Our target is a ketosteroid isomerase-like protein from Bacillales.

Here is its sequence: MTNFETLSQYIDATNSHLFTNVQSFIHDNAVFLFQEKCYKGIQEIRDYFDNTWSLIKDEDYRIDNIQWLSILDESALCIYNYHWSGFYKGEKVSGSGKATNAFLKTDGCWKIIHEHLTPLN

And here is the minibinder we start from: GEEDEELLAEARAEAEEVLEENADSDDSEEVVEQLEAVISKFVKKLGVDDVDDNFEDYFEIASHHGSDPISALSQMVDVVIRLMKRELEEQ

Folding the sequences together gives this model.
Amino acid sequence: MTNFETLSQYIDATNSHLFTNVQSFIHDNAVFLFQEKCYKGIQEIRDYFDNTWSLIKDEDYRIDNIQWLSILDESALCIYNYHWSGFYKGEKVSGSGKATNAFLKTDGCWKIIHEHLTPLN
Amino acid sequence: GEEDEELLAEARAEAEEVLEENADSDDSEEVVEQLEAVISKFVKKLGVDDVDDNFEDYFEIASHHGSDPISALSQMVDVVIRLMKRELEEQ
Repeated sequence: MTNFETLSQYIDATNSHLFTNVQSFIHDNAVFLFQEKCYKGIQEIRDYFDNTWSLIKDEDYRIDNIQWLSILDESALCIYNYHWSGFYKGEKVSGSGKATNAFLKTDGCWKIIHEHLTPLN
Repeated sequence: GEEDEELLAEARAEAEEVLEENADSDDSEEVVEQLEAVISKFVKKLGVDDVDDNFEDYFEIASHHGSDPISALSQMVDVVIRLMKRELEEQ
């Protein structure tokens, strides 16, 4: 599976709202950095996703404008725009930003080792 | 009623004033506390105690999804006003 396919399938997996579907795309030692919060390792990242889905119902997460800044044999780096929408207590909510993902090839599989989200104004 | 609509408009105006006064703030927790105080006051005045006035969980998620802090809080004010109005209509 290519790094392109890995990113696409990761995004599709997040839209299932089940971390068991997302877990296989995330390196055990991954670090996710969102503004003020840093989530280190699979359990903290799971807690983040589960909390998000408990508050934002039917979340739809889409990406566009993907730019691969580096693609090497066992590592890759990309940036993209993300757009999310969903429902908070029945009311429509949404947001957008820029993401950075770093990937490592571990045991023949591409896995996300880092994700950074920043807002768009 | 007309009185309820006036209170909803007042709630929005006070919340928007908090956002305007804090447009450049680096202390988002303080802004959240001020917004919660405004909303809690009007939840009580309107008798819509079932409306959750705790912004912090939503603000964390929206902010960390990449919304800038003021945009996230502005969206939450809109949501909470709609929740208060919906609760009044169901009473």

Every structure and every effect of an edit that follows comes from computational prediction, and none has been measured.

## Step 1: His64Gly

Introducing His64Gly into the binder's helix 3 is predicted to leave binding about where it is in the starting design, our parent. The histidine rests against target Phe34 and Lys37. Glycine gives that up and makes a backbone hydrogen bond to target Tyr48, while binder Gly66 loses its bond to target Tyr82. The histidine's packing seems dispensable here, but with nothing gained, we keep the parent.

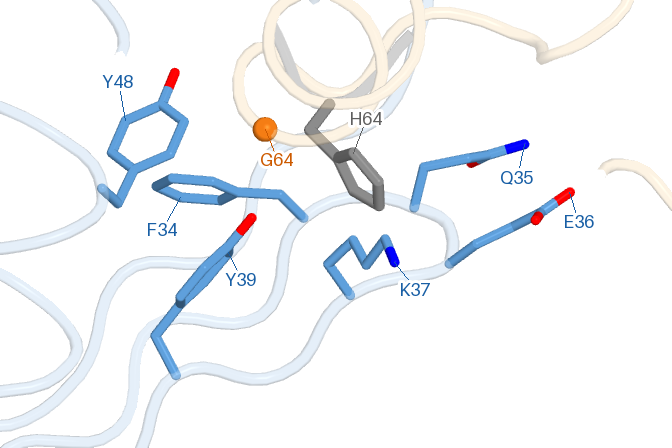
His64Gly, with the old residue in gray, the new in orange, and target residues including Phe34, Lys37 and Tyr48 in blue. The close-ups each come from a single predicted structure, whose polar contacts are dashed; the text follows the consensus of the predictions, so the two can differ.

## Step 2: Ser63Leu+His65Arg

The predicted binding outcome for Ser63Leu+His65Arg, compared with the parent, is a wash. On helix 3, leucine turns a glancing contact with target Gln35 into packing and a backbone hydrogen bond. Arginine keeps the histidine's contacts with target Tyr48 and Trp84, forms a salt bridge with Glu59 and reaches Tyr61, but lets go of Thr52 and Tyr82. Gains and losses may cancel, and neither edit is kept.

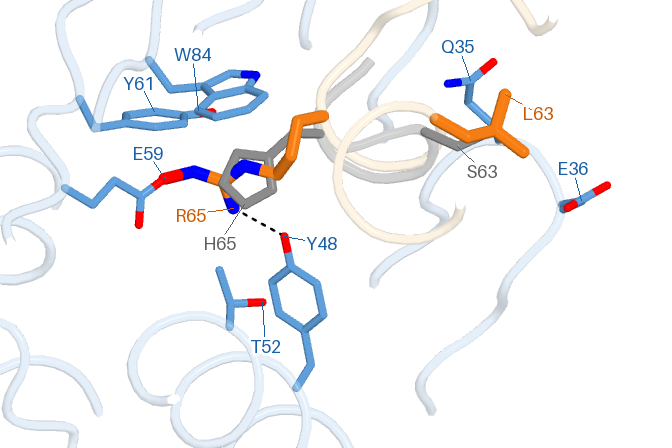
Ser63Leu+His65Arg near target Gln35, Tyr48, Glu59 and Trp84.

## Step 3: Ser67Asp+Leu83Tyr

Modelled affinity after Ser67Asp+Leu83Tyr stands below the parent's. In the binder's loop, aspartate engages target Gln35 and Gly95, which serine only grazes, but neighbouring Gly66 loses its bond to target Tyr82. On helix 4, tyrosine retains leucine's packing against target Lys89 and loses Glu91. Either edit could be responsible, and we drop both.

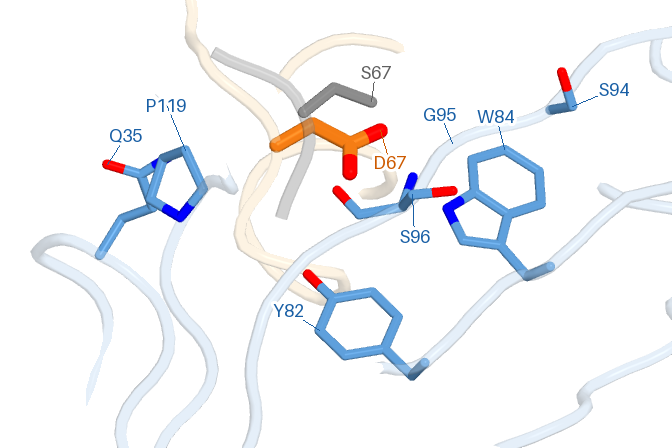
Ser67Asp beside target Gln35, Gly95 and Pro119.

## Step 4: Arg86Met

The mutant Arg86Met is classed as affinity-reducing in the prediction. From helix 4, arginine forms a salt bridge with target Glu91 and a hydrogen bond to the backbone of target Lys89. Methionine has neither the charge nor the side-chain donors, and finds no lasting contact, which probably explains the loss.

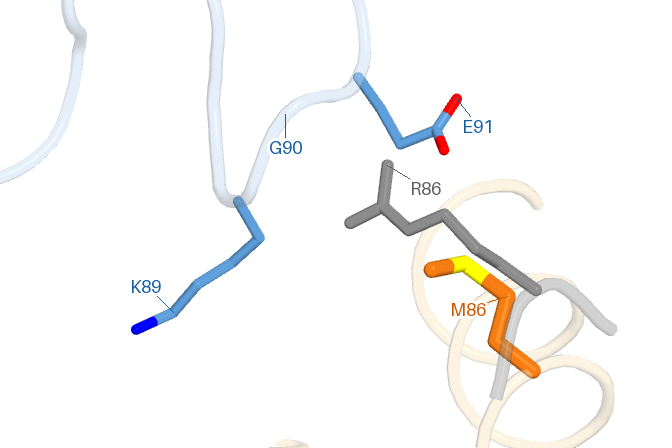
Arg86Met with target Lys89, Gly90 and Glu91.

## Step 5: Gly66Val

Introducing Gly66Val is expected to lower binding. This loop glycine bonds through its backbone to target Tyr82; with valine, the binder cannot be placed reliably, so we have no new contacts to read. Glycine allows backbone angles that a branched residue resists, and the loop may need that freedom.

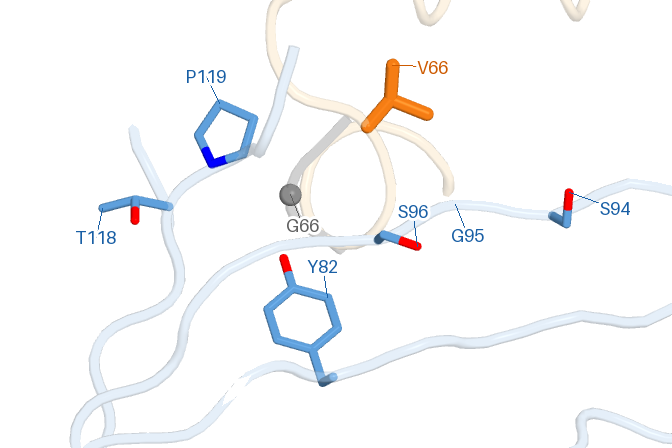
Gly66Val laid onto the parent's pose, near target Tyr82, Gly95 and Pro119.

## Step 6: Ile61Lys

For Ile61Lys, the computed binding outcome against the parent is a loss. Isoleucine on helix 3 fits against target Thr52, Leu55 and Ile56, whereas lysine holds only Leu55. Binder His64 also leaves target Phe34, and binder Gly66 loses its bond to target Tyr82. A flexible, charged side chain looks poorly suited to this largely nonpolar patch.

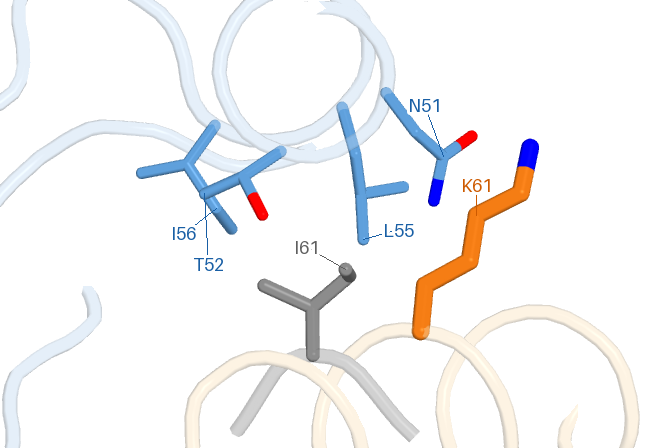
Ile61Lys facing target Asn51, Thr52, Leu55 and Ile56.

## Step 7: Met76Asp

Predicted affinity after Met76Asp falls far below that of the parent. The methionine, on helix 4, lies against target Tyr88, and the variant has no dependable bound arrangement. Aspartate is short and costly to remove from water, so it may disrupt both that contact and the binder's own packing.

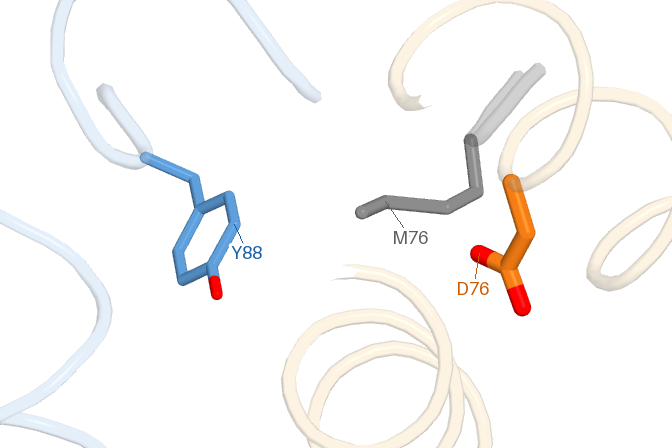
Met76Asp next to target Tyr88.

## Step 8: Asp52Glu+Gly66Arg

The prediction puts Asp52Glu+Gly66Arg in the affinity-reducing class. On helix 3, glutamate fails to keep aspartate's salt bridge with target Lys89. Arginine preserves the loop's backbone bond to target Tyr82 and adds plenty: a salt bridge with Glu59, a hydrogen bond to Tyr48, and packing against Tyr61, Trp84 and Leu117. But notice that binder Ile61 comes away from target Thr52 and Ile56. The new contacts may not repay those displaced, though we cannot separate the edits.

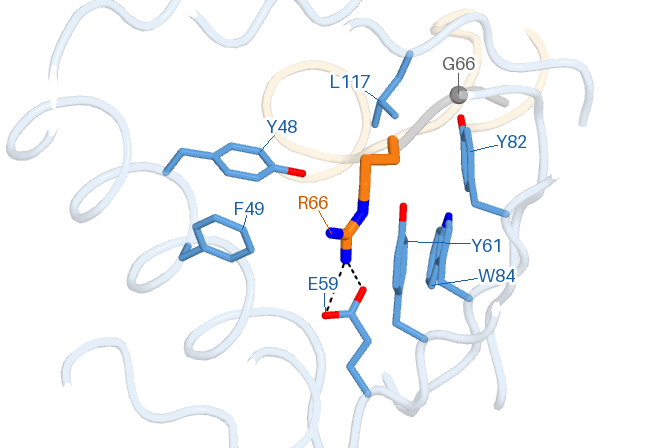
Gly66Arg among target Tyr48, Glu59, Tyr82 and Trp84.

## Step 9: Asp52Arg+Val79Ile

Introducing Asp52Arg+Val79Ile is predicted to lower binding sharply. In the parent, Asp52 pairs with target Lys89, and Val79 on helix 4 sits against target Glu91. The variant yields no trustworthy complex. Arginine might repel the lysine, or isoleucine might crowd a snug site, but both ideas are conjecture.

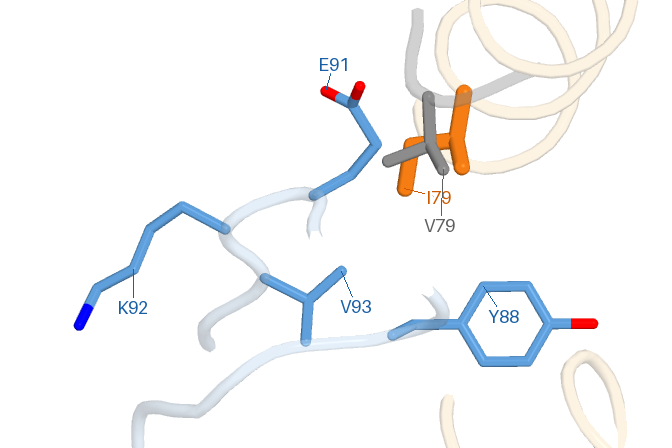
Val79Ile near target Tyr88, Glu91 and Val93.

## Step 10: Gln75Asn+Val79Asp

Set against the parent, the modelled binding outcome for Gln75Asn+Val79Asp is a large loss. Gln75, on helix 4, normally lies along target Val93 and hydrogen-bonds to the backbone of target Ser94. The variant's placement is uncertain, so we reason from chemistry: asparagine may fall short of that backbone, and aspartate would bring a negative charge up to target Glu91.

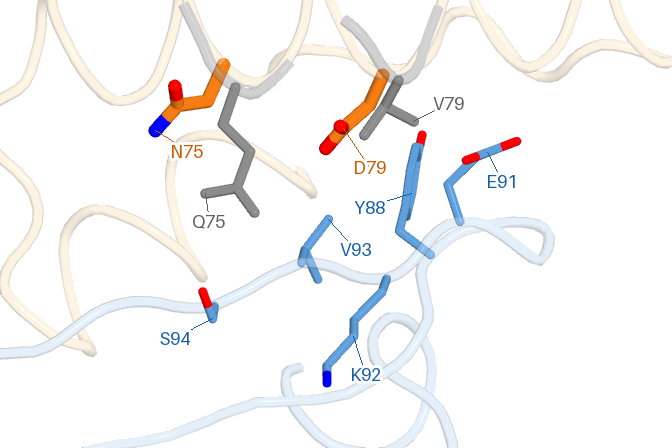
Gln75Asn+Val79Asp opposite target Glu91, Val93 and Ser94.

## Step 11: Asn54Asp

Computed affinity after Asn54Asp stands above the parent's. The asparagine, on helix 3, only brushes target Tyr88, and the aspartate has no stable target contact, so direct contacts don't explain the gain. Elsewhere, binder Asp57 and Ile61 now meet target Tyr88, and binder Glu60 meets target Leu55. Meanwhile binder Asp52, Ile61 and His64 release target Lys89, Thr52 and Phe34, respectively. Perhaps the helix settles differently. We carry Asn54Asp forward in a new parent.

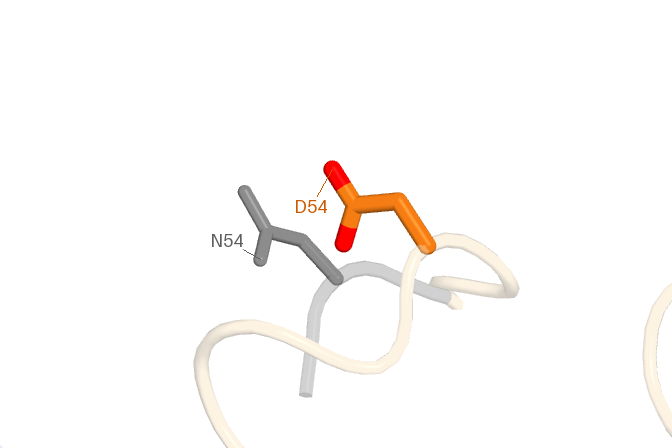
Asn54Asp, with no target residue near enough to be drawn.

## Step 12: His65Lys

His65Lys is classified as lowering predicted affinity relative to this new parent. Here the histidine hydrogen-bonds to target Tyr48 and Glu59 and nestles among Tyr48, Tyr61, Tyr82, Trp84 and Leu117. Lysine makes a salt bridge with Glu59 but packs only against Thr52 and Trp84. The binder shifts, losing the packing it has just acquired. Charge alone apparently cannot replace the ring's fit.

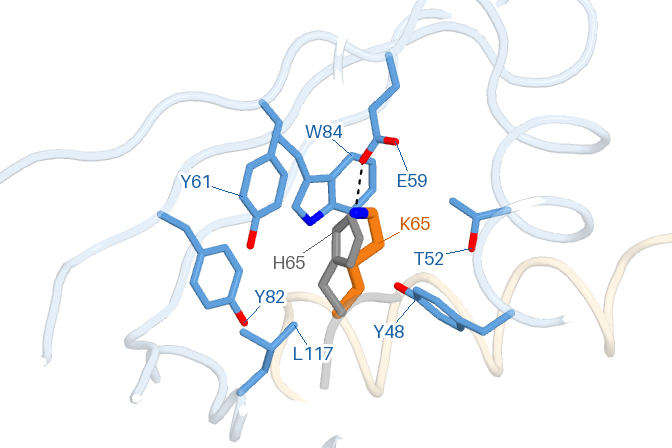
His65Lys surrounded by target Tyr48, Glu59, Tyr82 and Trp84.

## Step 13: Leu83Pro

Introducing Leu83Pro is expected to weaken binding greatly. Leucine contacts target Tyr88, Lys89 and Glu91, and with proline no convincing bound position emerges. Proline lacks the amide hydrogen that a helix relies on, so it probably distorts helix 4 as well as removing that packing.

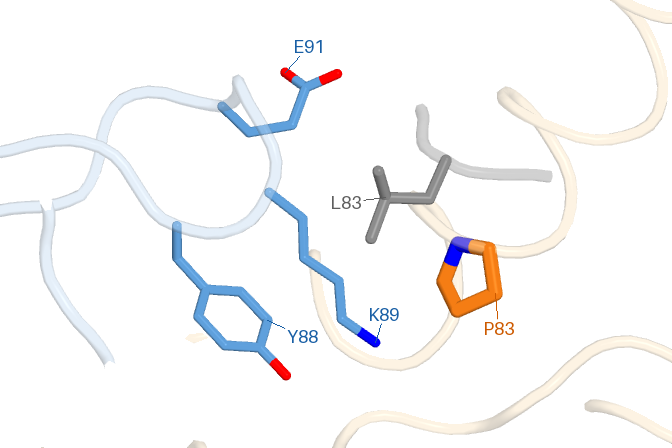
Leu83Pro beside target Tyr88, Lys89 and Glu91.

## Step 14: His65Lys+Arg86Gln

With the parent as our comparison, His65Lys+Arg86Gln gives a loss in predicted binding. Of the histidine's network, lysine retains only packing against target Trp84. Glutamine loses arginine's links to target Lys89 and Glu91. Since His65Lys is already unfavorable alone, we can't say how much the glutamine contributes.

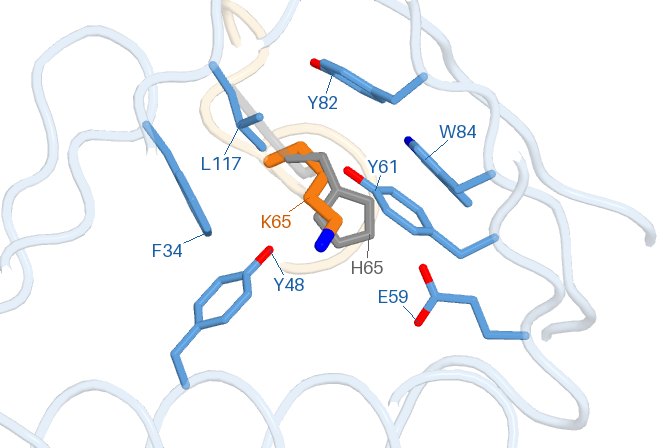
His65Lys with target Phe34, Tyr48, Glu59 and Trp84.

## Step 15: Glu60Asp+Asp68Met

Expected affinity after Glu60Asp+Asp68Met sits far below the parent's. Glu60 on helix 3 hydrogen-bonds to target Asn51 and leans on Leu55; the shorter aspartate hardly reaches either. In the loop, methionine trades packing against target Pro119 for a backbone bond to Gln35. Binder His65 also loses packing against target Tyr48 and Tyr61, and binder Met76 against target Val93. The disturbance seems to spread, but we cannot assign it to either edit.

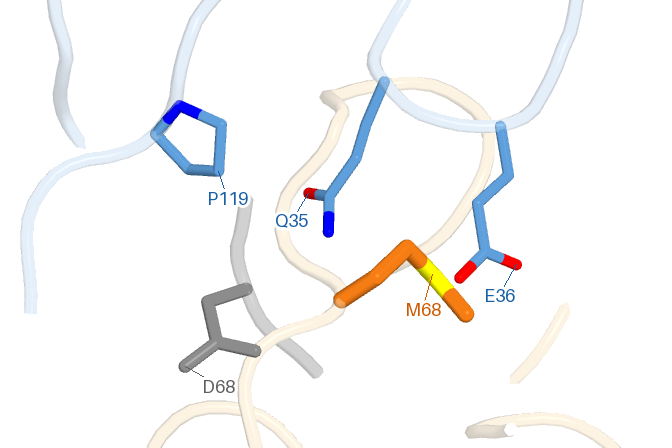
Asp68Met near target Gln35, Glu36 and Pro119.

## Step 16: Asp52Ala

The mutant Asp52Ala comes out as roughly affinity-neutral in the prediction. In this parent, Asp52 only skims target Lys89, so alanine has little to lose. Binder Asp53 now pairs with that lysine and binder Asp54 engages target Tyr88, while the packing gained in step 11 disappears. These changes may offset one another, and the parent stays.

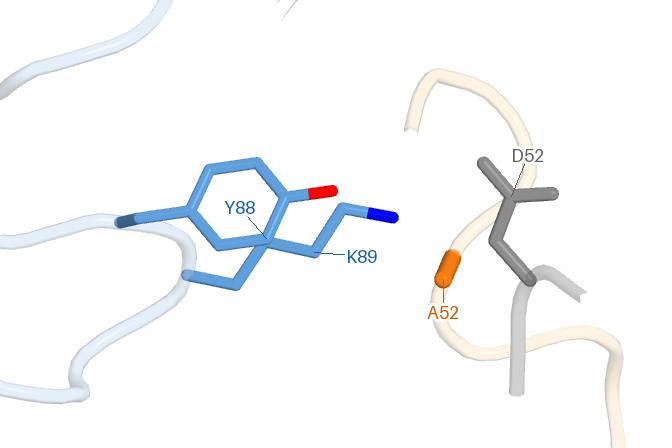
Asp52Ala with target Tyr88 and Lys89.

## Step 17: His64Phe+Arg86Glu

Introducing His64Phe+Arg86Glu is computed to reduce binding severely. The parent's His64 touches target Thr52, Ile56 and Trp84 and hydrogen-bonds to Glu59, a bond phenylalanine's ring cannot make. Glutamate at binder position 86 would face target Glu91 with a like charge. Both are plausible causes, but the variant's complex is too uncertain to tell.

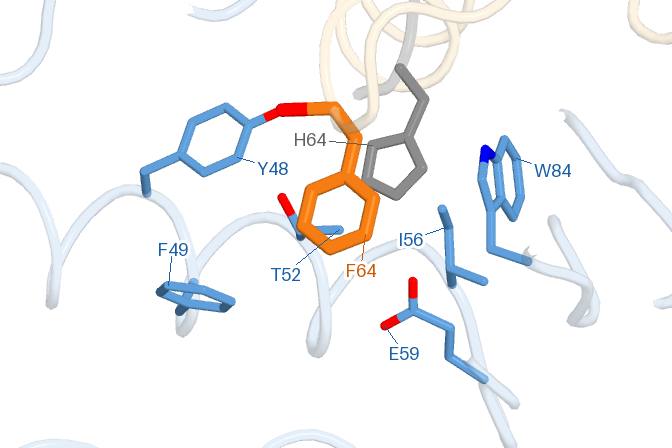
His64Phe among target Thr52, Ile56, Glu59 and Trp84.

## Step 18: Tyr58Leu+Ser63Leu

The predicted binding outcome for Tyr58Leu+Ser63Leu is a large gain over the parent. On helix 3, Leu58 keeps the tyrosine's contact with target Tyr88, and Leu63 reaches target Lys37, where serine has no lasting partner. Binder Asp54 now packs against and hydrogen-bonds to target Tyr88 and forms a salt bridge with Lys89, although binder His64 releases target Ile56 and Glu59.

The smaller residue at 58 may let the helix settle around Tyr88, while Leu63 may cover the hydrocarbon stem of Lys37. Neither edit is tested alone, so the credit goes to the pair, and we keep both.

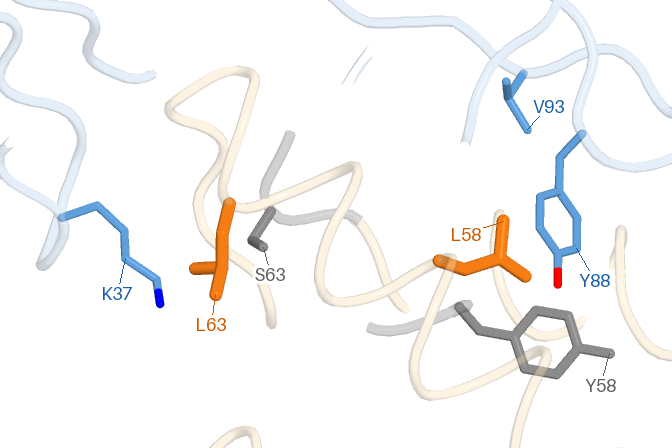
Tyr58Leu+Ser63Leu with target Lys37, Tyr88 and Val93.

## What this target wants

Our best design overall carries Asn54Asp+Tyr58Leu+Ser63Leu. It is predicted to bind far better than the start, with a confidently modelled interface.

Its sequence is: GEEDEELLAEARAEAEEVLEENADSDDSEEVVEQLEAVISKFVKKLGVDDVDDDFEDLFEIALHHGSDPISALSQMVDVVIRLMKRELEEQ

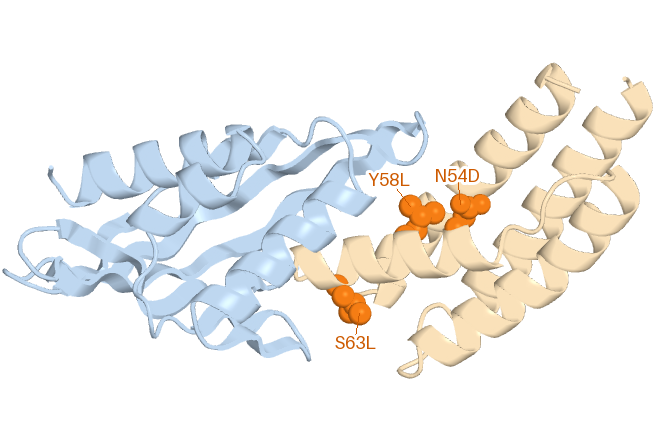
The final complex, with the target in pale blue, the binder in pale orange, and side chains that differ from the start as orange spheres.

So what do the predictions favor? Along binder helix 3, they favor surrounding target Tyr88 with aspartates at 54 and 57 for hydrogen bonding and aliphatic residues at 58 and 61 for packing. Asp54 also pairs with target Lys89, and Ile61 covers target Leu55, Ile56 and Trp84. The favored design has a glutamate at 60 long enough to reach target Leu55, and a leucine at 63 against target Lys37.

Histidine suits binder position 65, bonding to target Glu59 while touching Trp84. Arginine there is tolerated in one pairing, but lysine is disfavored. Binder His64 ends up bonding to target Asn51 and Thr52, though the starting design tolerates its removal. In the loop, glycine remains the preferred residue at 66.

Along binder helix 4, the predictions favor keeping Gln75 for the backbone of target Ser94, nonpolar residues at 76, 79 and 83, and Arg86 for target Glu91 and the Lys89 backbone. They argue against lysine at 61, aspartate at 76 and proline at 83 and, from paired edits only, against acidic residues facing target Glu91. Above all, they favor judging an edit across the whole interface, because a side chain can gain contacts while its neighbours lose theirs.